# Fitting an antibody to a MarR family regulator

A glutamate sits in a loop of this target, a MarR family transcriptional regulator from Paenibacillus. The binding site spans that loop and the neighboring strands and helices.

Target sequence: MTRNDCTEQQILTLLNGLCNKIHHKFEHCTGISSSRLEILHELCGGIEVKQSMLQKHINIDNAAITRHLKQLEAEGMVTRRKNPDDNRETFVRLSDEGLEKIEGYKIEKENFIRQILKDFDDKEIPILADFLERMKHNISINKEL

Starting antibody Fv: VH: EVQLQQSGAELVKPGASVKLSCTASGFTYTPPYFHWVKQRPEKGLEWIGRIDTQTGKTKYDPKFQDKATITADTSSNTAYLQLSSLTSEDTAVYYCAGLAVDTGYYWGQGTTLTVSS VL: DIQMTQSPASLSASVGETVTITCRASGNALNAVAWYQQKQGKSPQLLVYNANRLADGVPSRFSGSGSGTQYSLKINSLQPEDFGSYYCQHYTPYGWTFGGGTKLEIK

The two are predicted to dock like this:
């Protein structure tokens, strides 16, 4: 075997460290957590969705999505209304203020990504994306994980 | 099923006004946005404006600011487009589009408006 | 107020060919871009939204791509039912803008 467990452990350690740094730096650079921006992105274009559908798309637990939506609503970024057919169901959409602010957050996200990738040439970026997609695919289809 | 049903074809004279309608059905809630779109073959699709049915606020493309008035009746889930001071340039098909939860915009079948002497 | 410049205005192609239609935005559209197909006498039908997400029920031979100011719709292996008009759209709750359209005709 031409590789060893130390090299493979280093890759996992680097990925975990990178994810932690990205989450921390993203909020400091953009002014919004990546989770809340992901919620706003799903509502981009002026759509209205069930809270349960938004939770499914973001892939976070129900308590986390509820906390994020309450905070966004308190900041005037989203509006929520009850389904008249089922009071337990909540519909969510961007407010006018949320729409104005999300464009700024999207620009800051693009700037953040550009900073992370600045020392890669154009040929390296698609290769990196392919490597990460292979890892993601292997995790998704491996029933033993 | 969510459907948008638009009013029938209109034939009107220059200088008159017309009011087109668009009714959403299939859910018991009012779509939060209705949009109106004009289509003439040589000009493609032109956005006229939209209404936020929850706040009553409207927004118009500047070309239609003095031509169009968009209103809604939440009790009937119906949006309206009123066009004033009609000319031959207003001859077109008019579409409505309404926002549905989880599925995005549904489009109506279109209403043909003909302005002729 | 982002304007969409769509090209080409018309396109002739044969069944089985692959075609690409493009839209240039006058500013960063932030991937709030949709593509519609319109058959003669019918309302527009959504194909792609958010630049690259395929709408439900749309065949996988359709795909959208792009970012910033450049967006494309690709149709692989054209079928007879794909001929018609195509429009790109930049959308927000405050307004929509459409590209000028592309008429896709059988060669």
């Amino acid at each position: 075997m031409t590789r060893n467990d130390c090299t493979e452990q280093q890759i996992l350690t680097l990925l975990n460290g990178l994810c932690n740094k990205i989450h921390h730096k993203f909020e400091h650079c953009t002014g919004i957590s990546s989770s809340r921006l992901e919620i706003l992105h799903e509502l981009c274009g002026g759509i209205e969705v069930k809270q349960s559908m938004l939770q499914k798309h973001i892939n976070i637990d129900n308590a986390a999505i509820t906390r994020h939506l309450k905070q966004l609503e308190a900041e005037g970024m989203v509006t929520r209304r009850k389904n008249p057919d089922d009071n337990r169901e909540t519909f969510v959409r961007l407010s006018d203020e949320g729409l104005e602010k999300i464009e700024g957050y999207k620009i800051e996200k693009e700037n953040f990504i550009r900073q992370i990738l600045k020392d890669f040439d154009d040929k390296e970026i698609p290769i990196l994306a392919d490597f990460l997609e292979r890892m993601k695919h292997n995790i998704s289809i491996n029933k033993e994980l | 099923e969510v459907q948008l049903q638009q009013s029938g074809a209109e034939l009107v004279k220059p200088g008159a006004s017309v009011k087109l309608s668009c009714t959403a059905s299939g859910f018991t809630y009012t779509p939060p946005y209705f949009h109106w779109v004009k289509q003439r073959p040589e000009k493609g699709l032109e956005w006229i404006g939209r209404i936020d049915t929850q706040t009553g606020k409207t927004k118009y493309d500047p070309k239609f600011q003095d031509k169009a008035t968009i209103t809604a009746d939440t009790s009937s889930n119906t949006a309206y487009l009123q066009l004033s001071s009609l000319t031959s340039e207003d001859t077109a098909v008019y579409y409505c589009a309404g926002l549905a939860v989880d599925t995005g915009y549904y489009w109506g079948q279109g209403t043909t408006l003909t302005v002729s002497s | 107020d982002i304007q969409m410049t769509q090209s080409p205005a018309s396109l002739s192609a044969s069944v089985g060919e692959t075609v690409t239609i493009t839209c240039r935005a006058s500013g960063n559209a932030l991937n709030a871009v949709a593509w519609y197909q319109q058959k003669q006498g019918k309302s527009p039908q959504l194909l792609v939204y958010n630049a690259n997400r395929l709408a439900d029920g749309v065949p996988s031979r359709f795909s959208g791509s792009g970012s910033g100011t450049q967006y494309s719709l690709k149709i692989n292996s054209l079928q007879p039912e794909d001929f018609g008009s195509y429009y790109c759209q930049h959308y927000t709750p405050y307004g929509w803008t459409f590209g000028g359209g592309t008429k896709l005709e059988i060669k």

All structures and binding effects here are model predictions, and experiments might show something different. Numbering is sequential along each chain, following no antibody scheme.

The glutamate is the target's E48. At the start, heavy-chain CDR-H3 lies along target residues I47 to K50, CDR-H1 and CDR-H2 reach the strand residues R81, F91 and R93, and the light chain meets the helices. Each variant is built on and compared with the template, the best design so far.

## Heavy-chain T28S

Heavy-chain T28, in CDR-H1, hydrogen-bonds to the target's D85 and rests against it. Does a serine here bind better or worse?

Better, by prediction, and T28S enters the template. Serine lacks threonine's methyl group but keeps the same contacts, so they do not explain the gain.

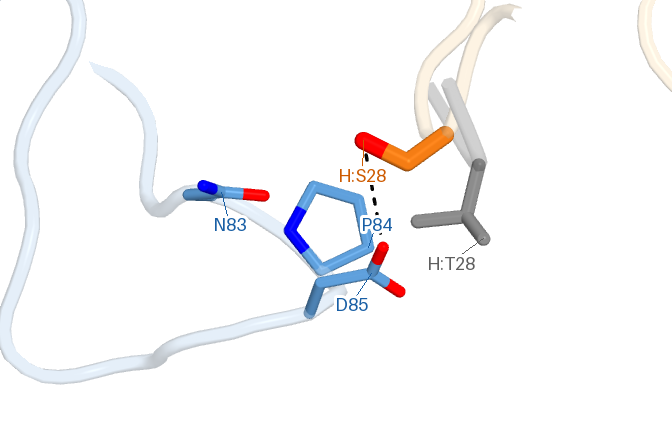
Heavy-chain T28S near target N83, P84 and D85, with the old side chain gray, the new one orange and target residues blue. Dashes in these pictures mark polar contacts in a single prediction; a bond that most other predictions lack is treated as absent in the text.

## Heavy-chain V101P

Heavy-chain V101, in CDR-H3, lies against the target's E48, V49 and F91. Would proline make this a poorer binder?

Yes, a far poorer one is predicted, and the template stays. No reliable binding arrangement emerges. Proline restricts the backbone, which the loop may not accommodate in this template.

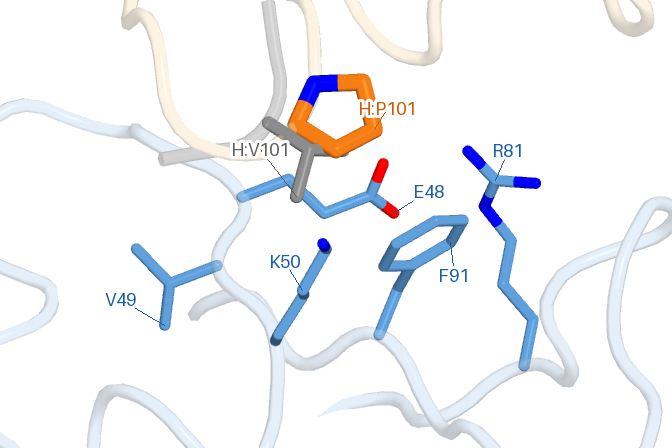
Heavy-chain V101P with target E48, V49, K50, R81 and F91.

## Heavy-chain F34I/L99S and light-chain Y94S

Heavy-chain F34 has no stable target contact, while heavy-chain L99 presses on the target's I47 and E48. Light-chain Y94 grazes target E100. Should these changes leave binding intact or alter it?

They alter predicted binding for the better, and all three are carried forward. I34 stays off the target, S99 brushes target I47, and light-chain S94 brushes target L99. Heavy-chain Q54 switches its hydrogen bond from target R81 to R93. Smaller side chains may let the loops settle differently, but no single change can be credited.

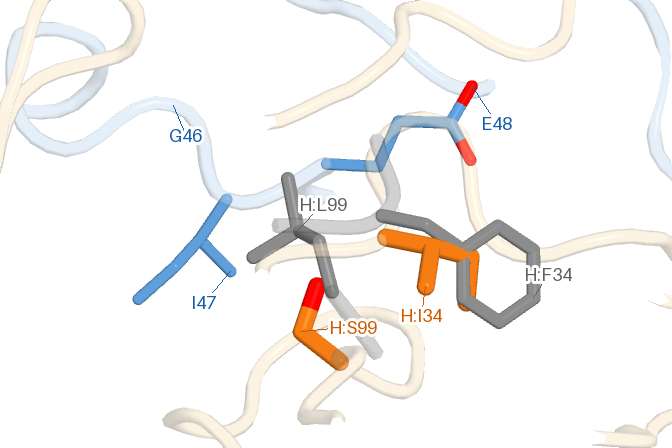
Heavy-chain L99S and F34I with target G46, I47 and E48.

## Heavy-chain V101P

In this template, heavy-chain V101 touches the target's E48, V49, K50 and F91. What happens when it becomes proline?

Predicted binding improves, and V101P joins the template. The ring sits against target K50 and F91, while heavy-chain Y29 and Q54 gain hydrogen bonds to E48. The same change has now had opposite effects, so the intervening changes presumably allow a loop shape that suits proline.

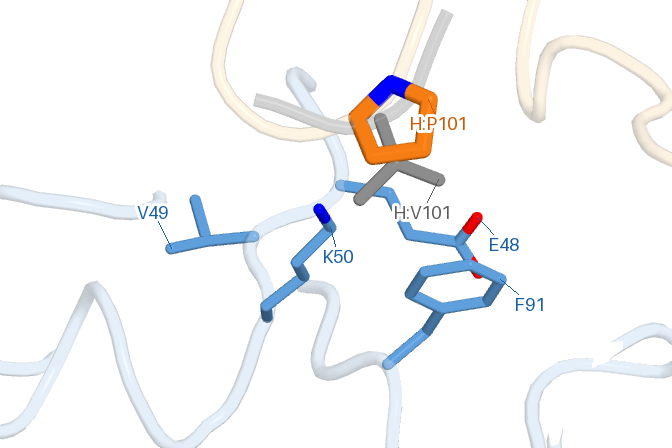
Heavy-chain V101P with target E48, V49, K50 and F91.

## Heavy-chain A100R

Heavy-chain A100, in CDR-H3, only skims the target's I47 and E48. Would the arginine variant bind better or worse?

Neither: it is predicted to bind about the same and is not kept. Arginine also just skims those residues, forming no salt bridge with E48, so its charge apparently goes unused.

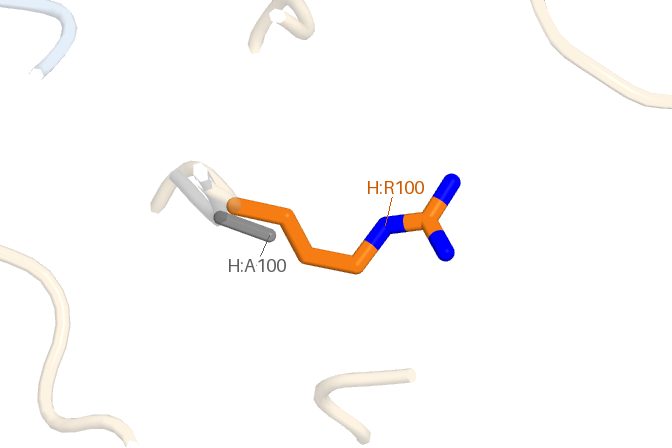
Heavy-chain A100R, with no target residue near enough to draw.

## Heavy-chain S28T/S99T/T103N

Heavy-chain S28 hydrogen-bonds to the target's D85, while S99 and T103 in CDR-H3 graze target I47. Would these changes weaken binding?

Yes, predicted binding falls sharply, and the template stands. T28 keeps its bond, T99 brushes target G46, and N103 has no lasting contact. Heavy-chain Q54 loses its bond to target E48, and light-chain N28 its bond to K106. The loops may have shifted, though the responsible change is unclear.

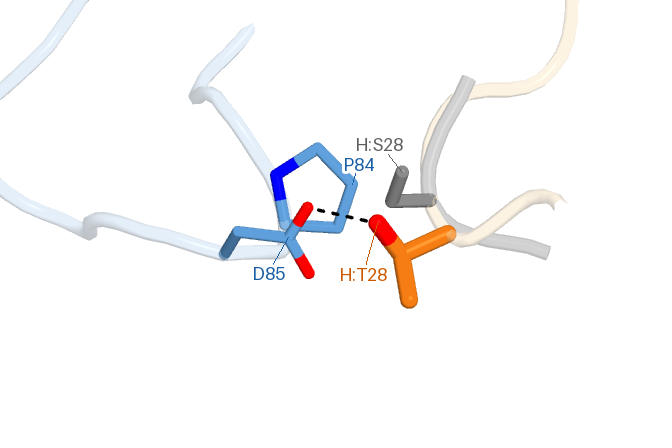
Heavy-chain S28T beside target P84 and D85.

## Heavy-chain P32L

Heavy-chain P32, in CDR-H1, rests on the target's E48. Should leucine leave binding intact or change it?

The model predicts a large change for the worse, so proline stays. Leucine touches both E48 and R93 on the target, but heavy-chain Y29 and Q54 lose their hydrogen bonds to E48, and Q54 also loses its bond to R93. Compact, rigid proline probably keeps those polar partners aligned.

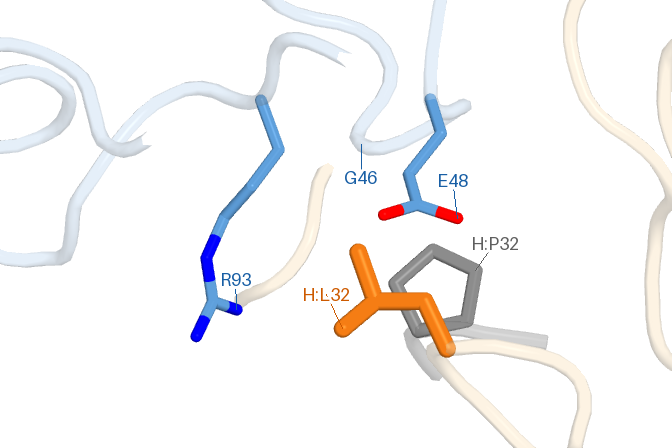
Heavy-chain P32L with target G46, E48 and R93.

## Heavy-chain T103Q

Heavy-chain T103 makes only glancing contact with the target's I47. What happens with glutamine there?

Predicted binding stays level, and the template is unchanged. The longer side chain still only grazes I47, suggesting a peripheral position.

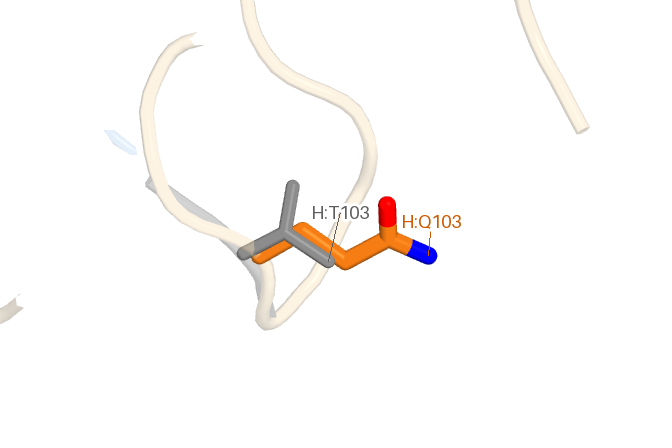
Heavy-chain T103Q, with no target residue within drawing range.

## Heavy-chain S28K/K57D/D102Y

Heavy-chain S28 bonds to the target's D85, and K57 in CDR-H2 forms a salt bridge with target D96. Heavy-chain D102, in CDR-H3, pairs backbone to backbone with target E48, hydrogen-bonds to the K50 backbone and lies against V49, K50 and M53. Does this variant bind better or worse?

Far worse, the model predicts, and it is set aside. No dependable complex forms. D57 could repel target D96, and tyrosine could crowd the loop, but this variant cannot separate the causes.

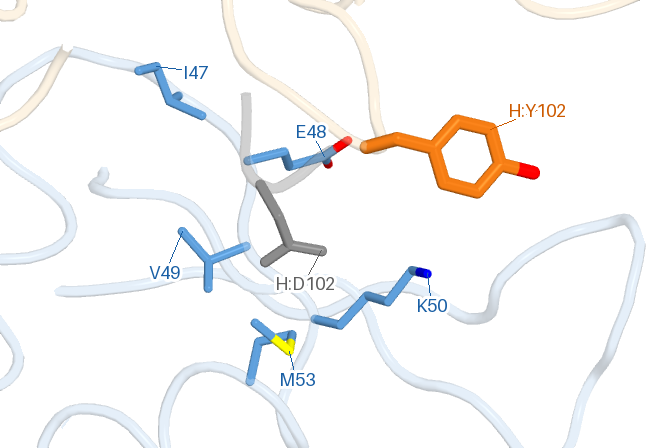
Heavy-chain D102Y, laid onto the earlier design's pose, with target I47 to K50 and M53.

## Heavy-chain T30E/G104S and light-chain R53L

Heavy-chain T30 and G104 lightly touch the target's R81 and I47, respectively. Light-chain R53, in CDR-L2, forms a salt bridge with target E42 and hydrogen-bonds to H57. Would these changes give a poorer binder?

Yes, a much poorer one by prediction, and none is kept. E30 makes a backbone hydrogen bond to R81, but S104 and L53 hold no contact, and heavy-chain Q54 lets go of target E48. Losing arginine's polar contacts is a plausible, unproven cause.

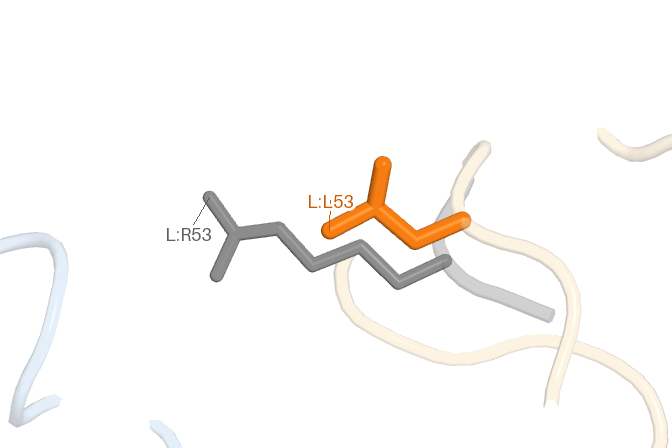
Light-chain R53L, with the old binder laid onto the new pose and no target residue close enough to draw.

## Heavy-chain D102F

Heavy-chain D102 hydrogen-bonds to the target's backbone at E48 and K50, beside V49 and M53. Should phenylalanine preserve binding or change it?

Predicted binding changes greatly for the worse, so aspartate remains. The model cannot place this variant convincingly. A bulky ring with no hydrogen-bonding group seems ill suited to this close approach to backbone.

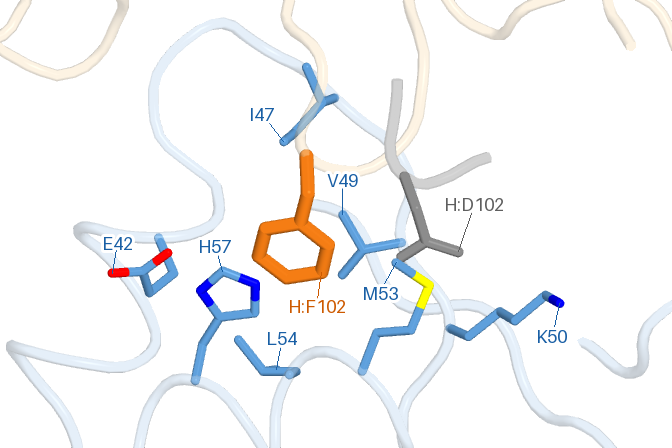
Heavy-chain D102F with target residues including I47, V49, K50 and M53.

## Heavy-chain Y33P/Y105F and light-chain R53Q

Heavy-chain Y33 lies against the target's G46 and R93 and hydrogen-bonds to R93. Heavy-chain Y105 bonds to the backbone of target G45 and touches I47. Light-chain R53 engages target E42 and H57. What happens with all three replaced?

Predicted binding deteriorates badly, and the template holds. P33 and Q53 lose contact, while F105 keeps only its contact with I47. Heavy-chain Y29 and Q54 lose their bonds to target E48, and Y29 bonds to R81 instead. Each change removes a polar contact, so all may contribute.

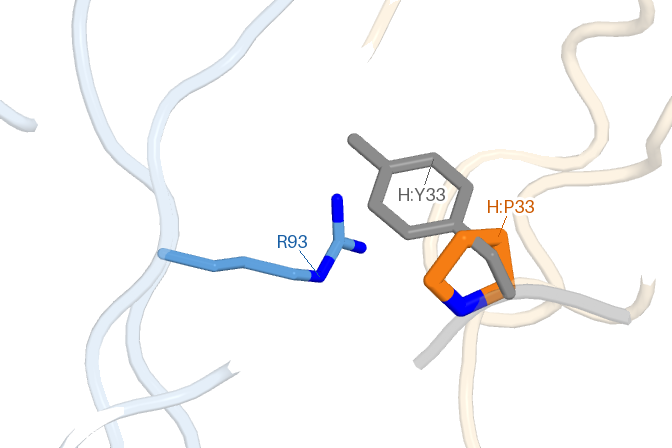
Heavy-chain Y33P and target R93, with the old binder laid onto the new pose.

## Heavy-chain D102Y

Heavy-chain D102 sits against the target's E48 to K50 backbone and M53. Does tyrosine, on its own, bind better or worse?

Far worse in the model, and it is dropped. Again no credible pose appears, so this change alone could account for the S28K/K57D/D102Y result. Adding a hydroxyl does not rescue the ring, which points to size or lost charge.

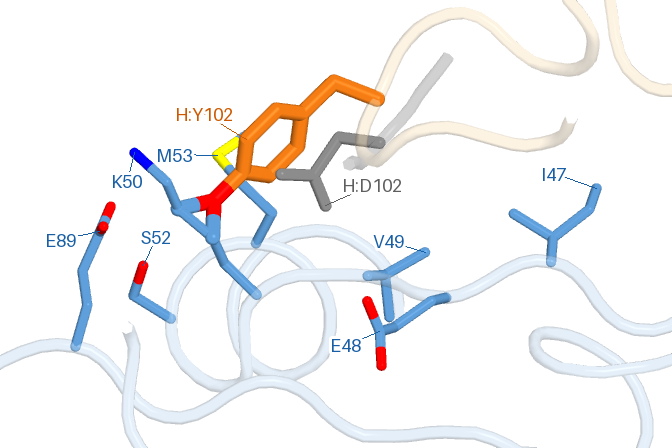
Heavy-chain D102Y with target residues including E48, V49, K50 and M53.

## Heavy-chain Y33S

Heavy-chain Y33, in CDR-H1, touches the target's G46 and hydrogen-bonds to R93. Would serine make a poorer binder?

Yes, a poorer one is predicted, and tyrosine stays. Serine makes no consistent contact, and heavy-chain Q54 loses its bond to target E48. Tyrosine's ring probably provides both contact surface and the reach its hydroxyl needs.

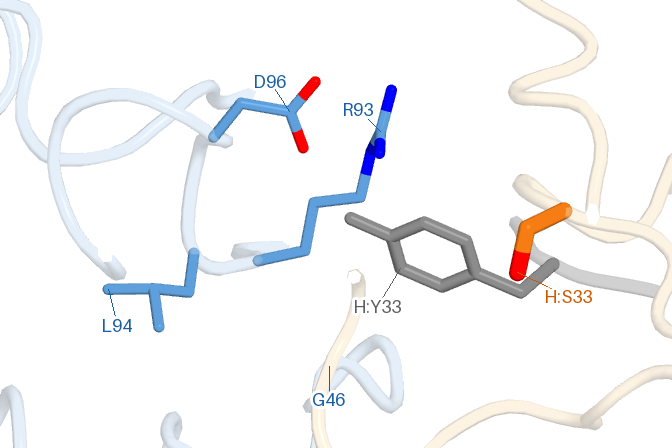
Heavy-chain Y33S with target G46, R93, L94 and D96.

## Heavy-chain T30V/D102N and light-chain Y91F

Heavy-chain T30 brushes the target's R81, and heavy-chain D102 grips the target backbone at E48 and K50. Light-chain Y91, in CDR-L3, rests on target G45 and I47. Should binding survive these changes intact?

No, it is predicted to become much weaker, and the variant is discarded. V30 and N102 keep their predecessors' contacts, but F91 loses target I47, and heavy-chain Q54 loses its bonds to E48 and R93. The missing charge at heavy-chain 102 may matter, but it is not tested alone.

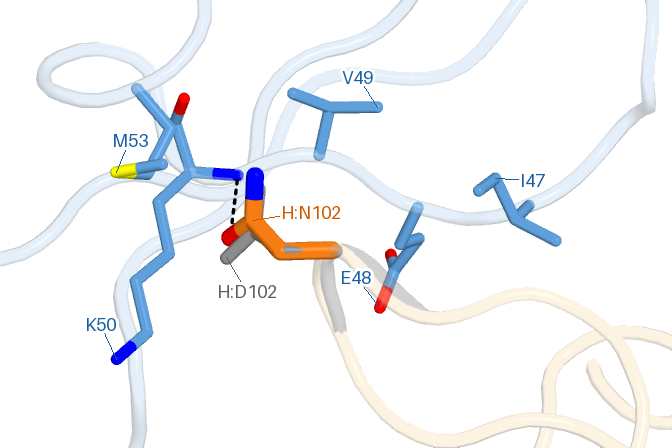
Heavy-chain D102N with target I47 to K50 and M53.

## Heavy-chain S28D

Heavy-chain S28 hydrogen-bonds to the target's D85. What happens when it becomes aspartate?

Predicted binding stays about level, and serine is retained. The bond is lost and two negative charges now sit close together, so this contact apparently contributes little.

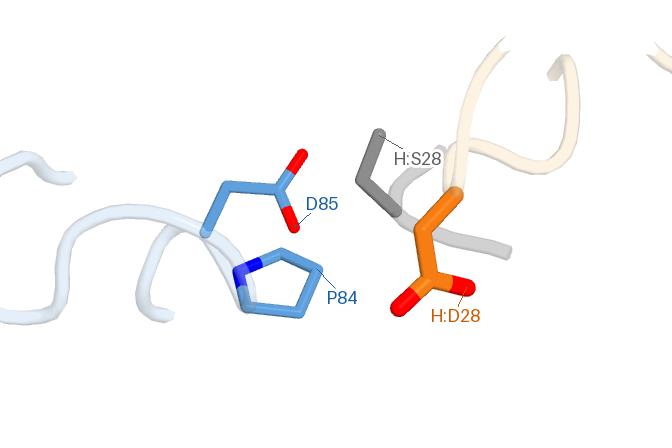
Heavy-chain S28D beside target P84 and D85.

## The resulting design

The best design carries heavy-chain T28S/F34I/L99S/V101P and light-chain Y94S. It is predicted to bind far better than the start, with moderate confidence in the modelled interface.

Its sequence: VH: EVQLQQSGAELVKPGASVKLSCTASGFSYTPPYIHWVKQRPEKGLEWIGRIDTQTGKTKYDPKFQDKATITADTSSNTAYLQLSSLTSEDTAVYYCAGSAPDTGYYWGQGTTLTVSS VL: DIQMTQSPASLSASVGETVTITCRASGNALNAVAWYQQKQGKSPQLLVYNANRLADGVPSRFSGSGSGTQYSLKINSLQPEDFGSYYCQHYTPSGWTFGGGTKLEIK

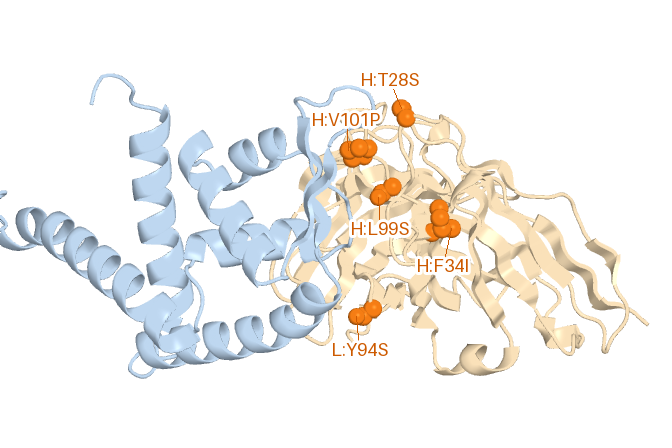
The final complex, target pale blue and binder pale orange, with side chains that differ from the start as orange spheres.

## What this target wants

The predictions favor a close fit along the target's G45 to K50 loop. Keep a compact aspartate at heavy-chain 102 against its backbone, and avoid aromatic rings there. Proline at heavy-chain 101 is favored against K50 and F91, but only once the heavy-chain F34I/L99S and light-chain Y94S set is present.

The target's E48 and R93 favor well-placed polar partners: heavy-chain Y29 and Q54 for E48, and Y33, D52 and Q54 for R93. Keep heavy-chain P32 beside them and avoid shortening Y33. Loss of the Q54 bond to E48 repeatedly accompanies weaker predicted binding, even when a change adds contacts elsewhere.

Light-chain R53 against target E42 and H57, heavy-chain K57 against D96, and the tyrosines at heavy-chain 105 and light-chain 91 look worth keeping, although each is changed only in combination. Heavy-chain 28 prefers serine to threonine and tolerates aspartate, while the longer side chains tried alone at heavy-chain 100 and 103 bring no predicted gain.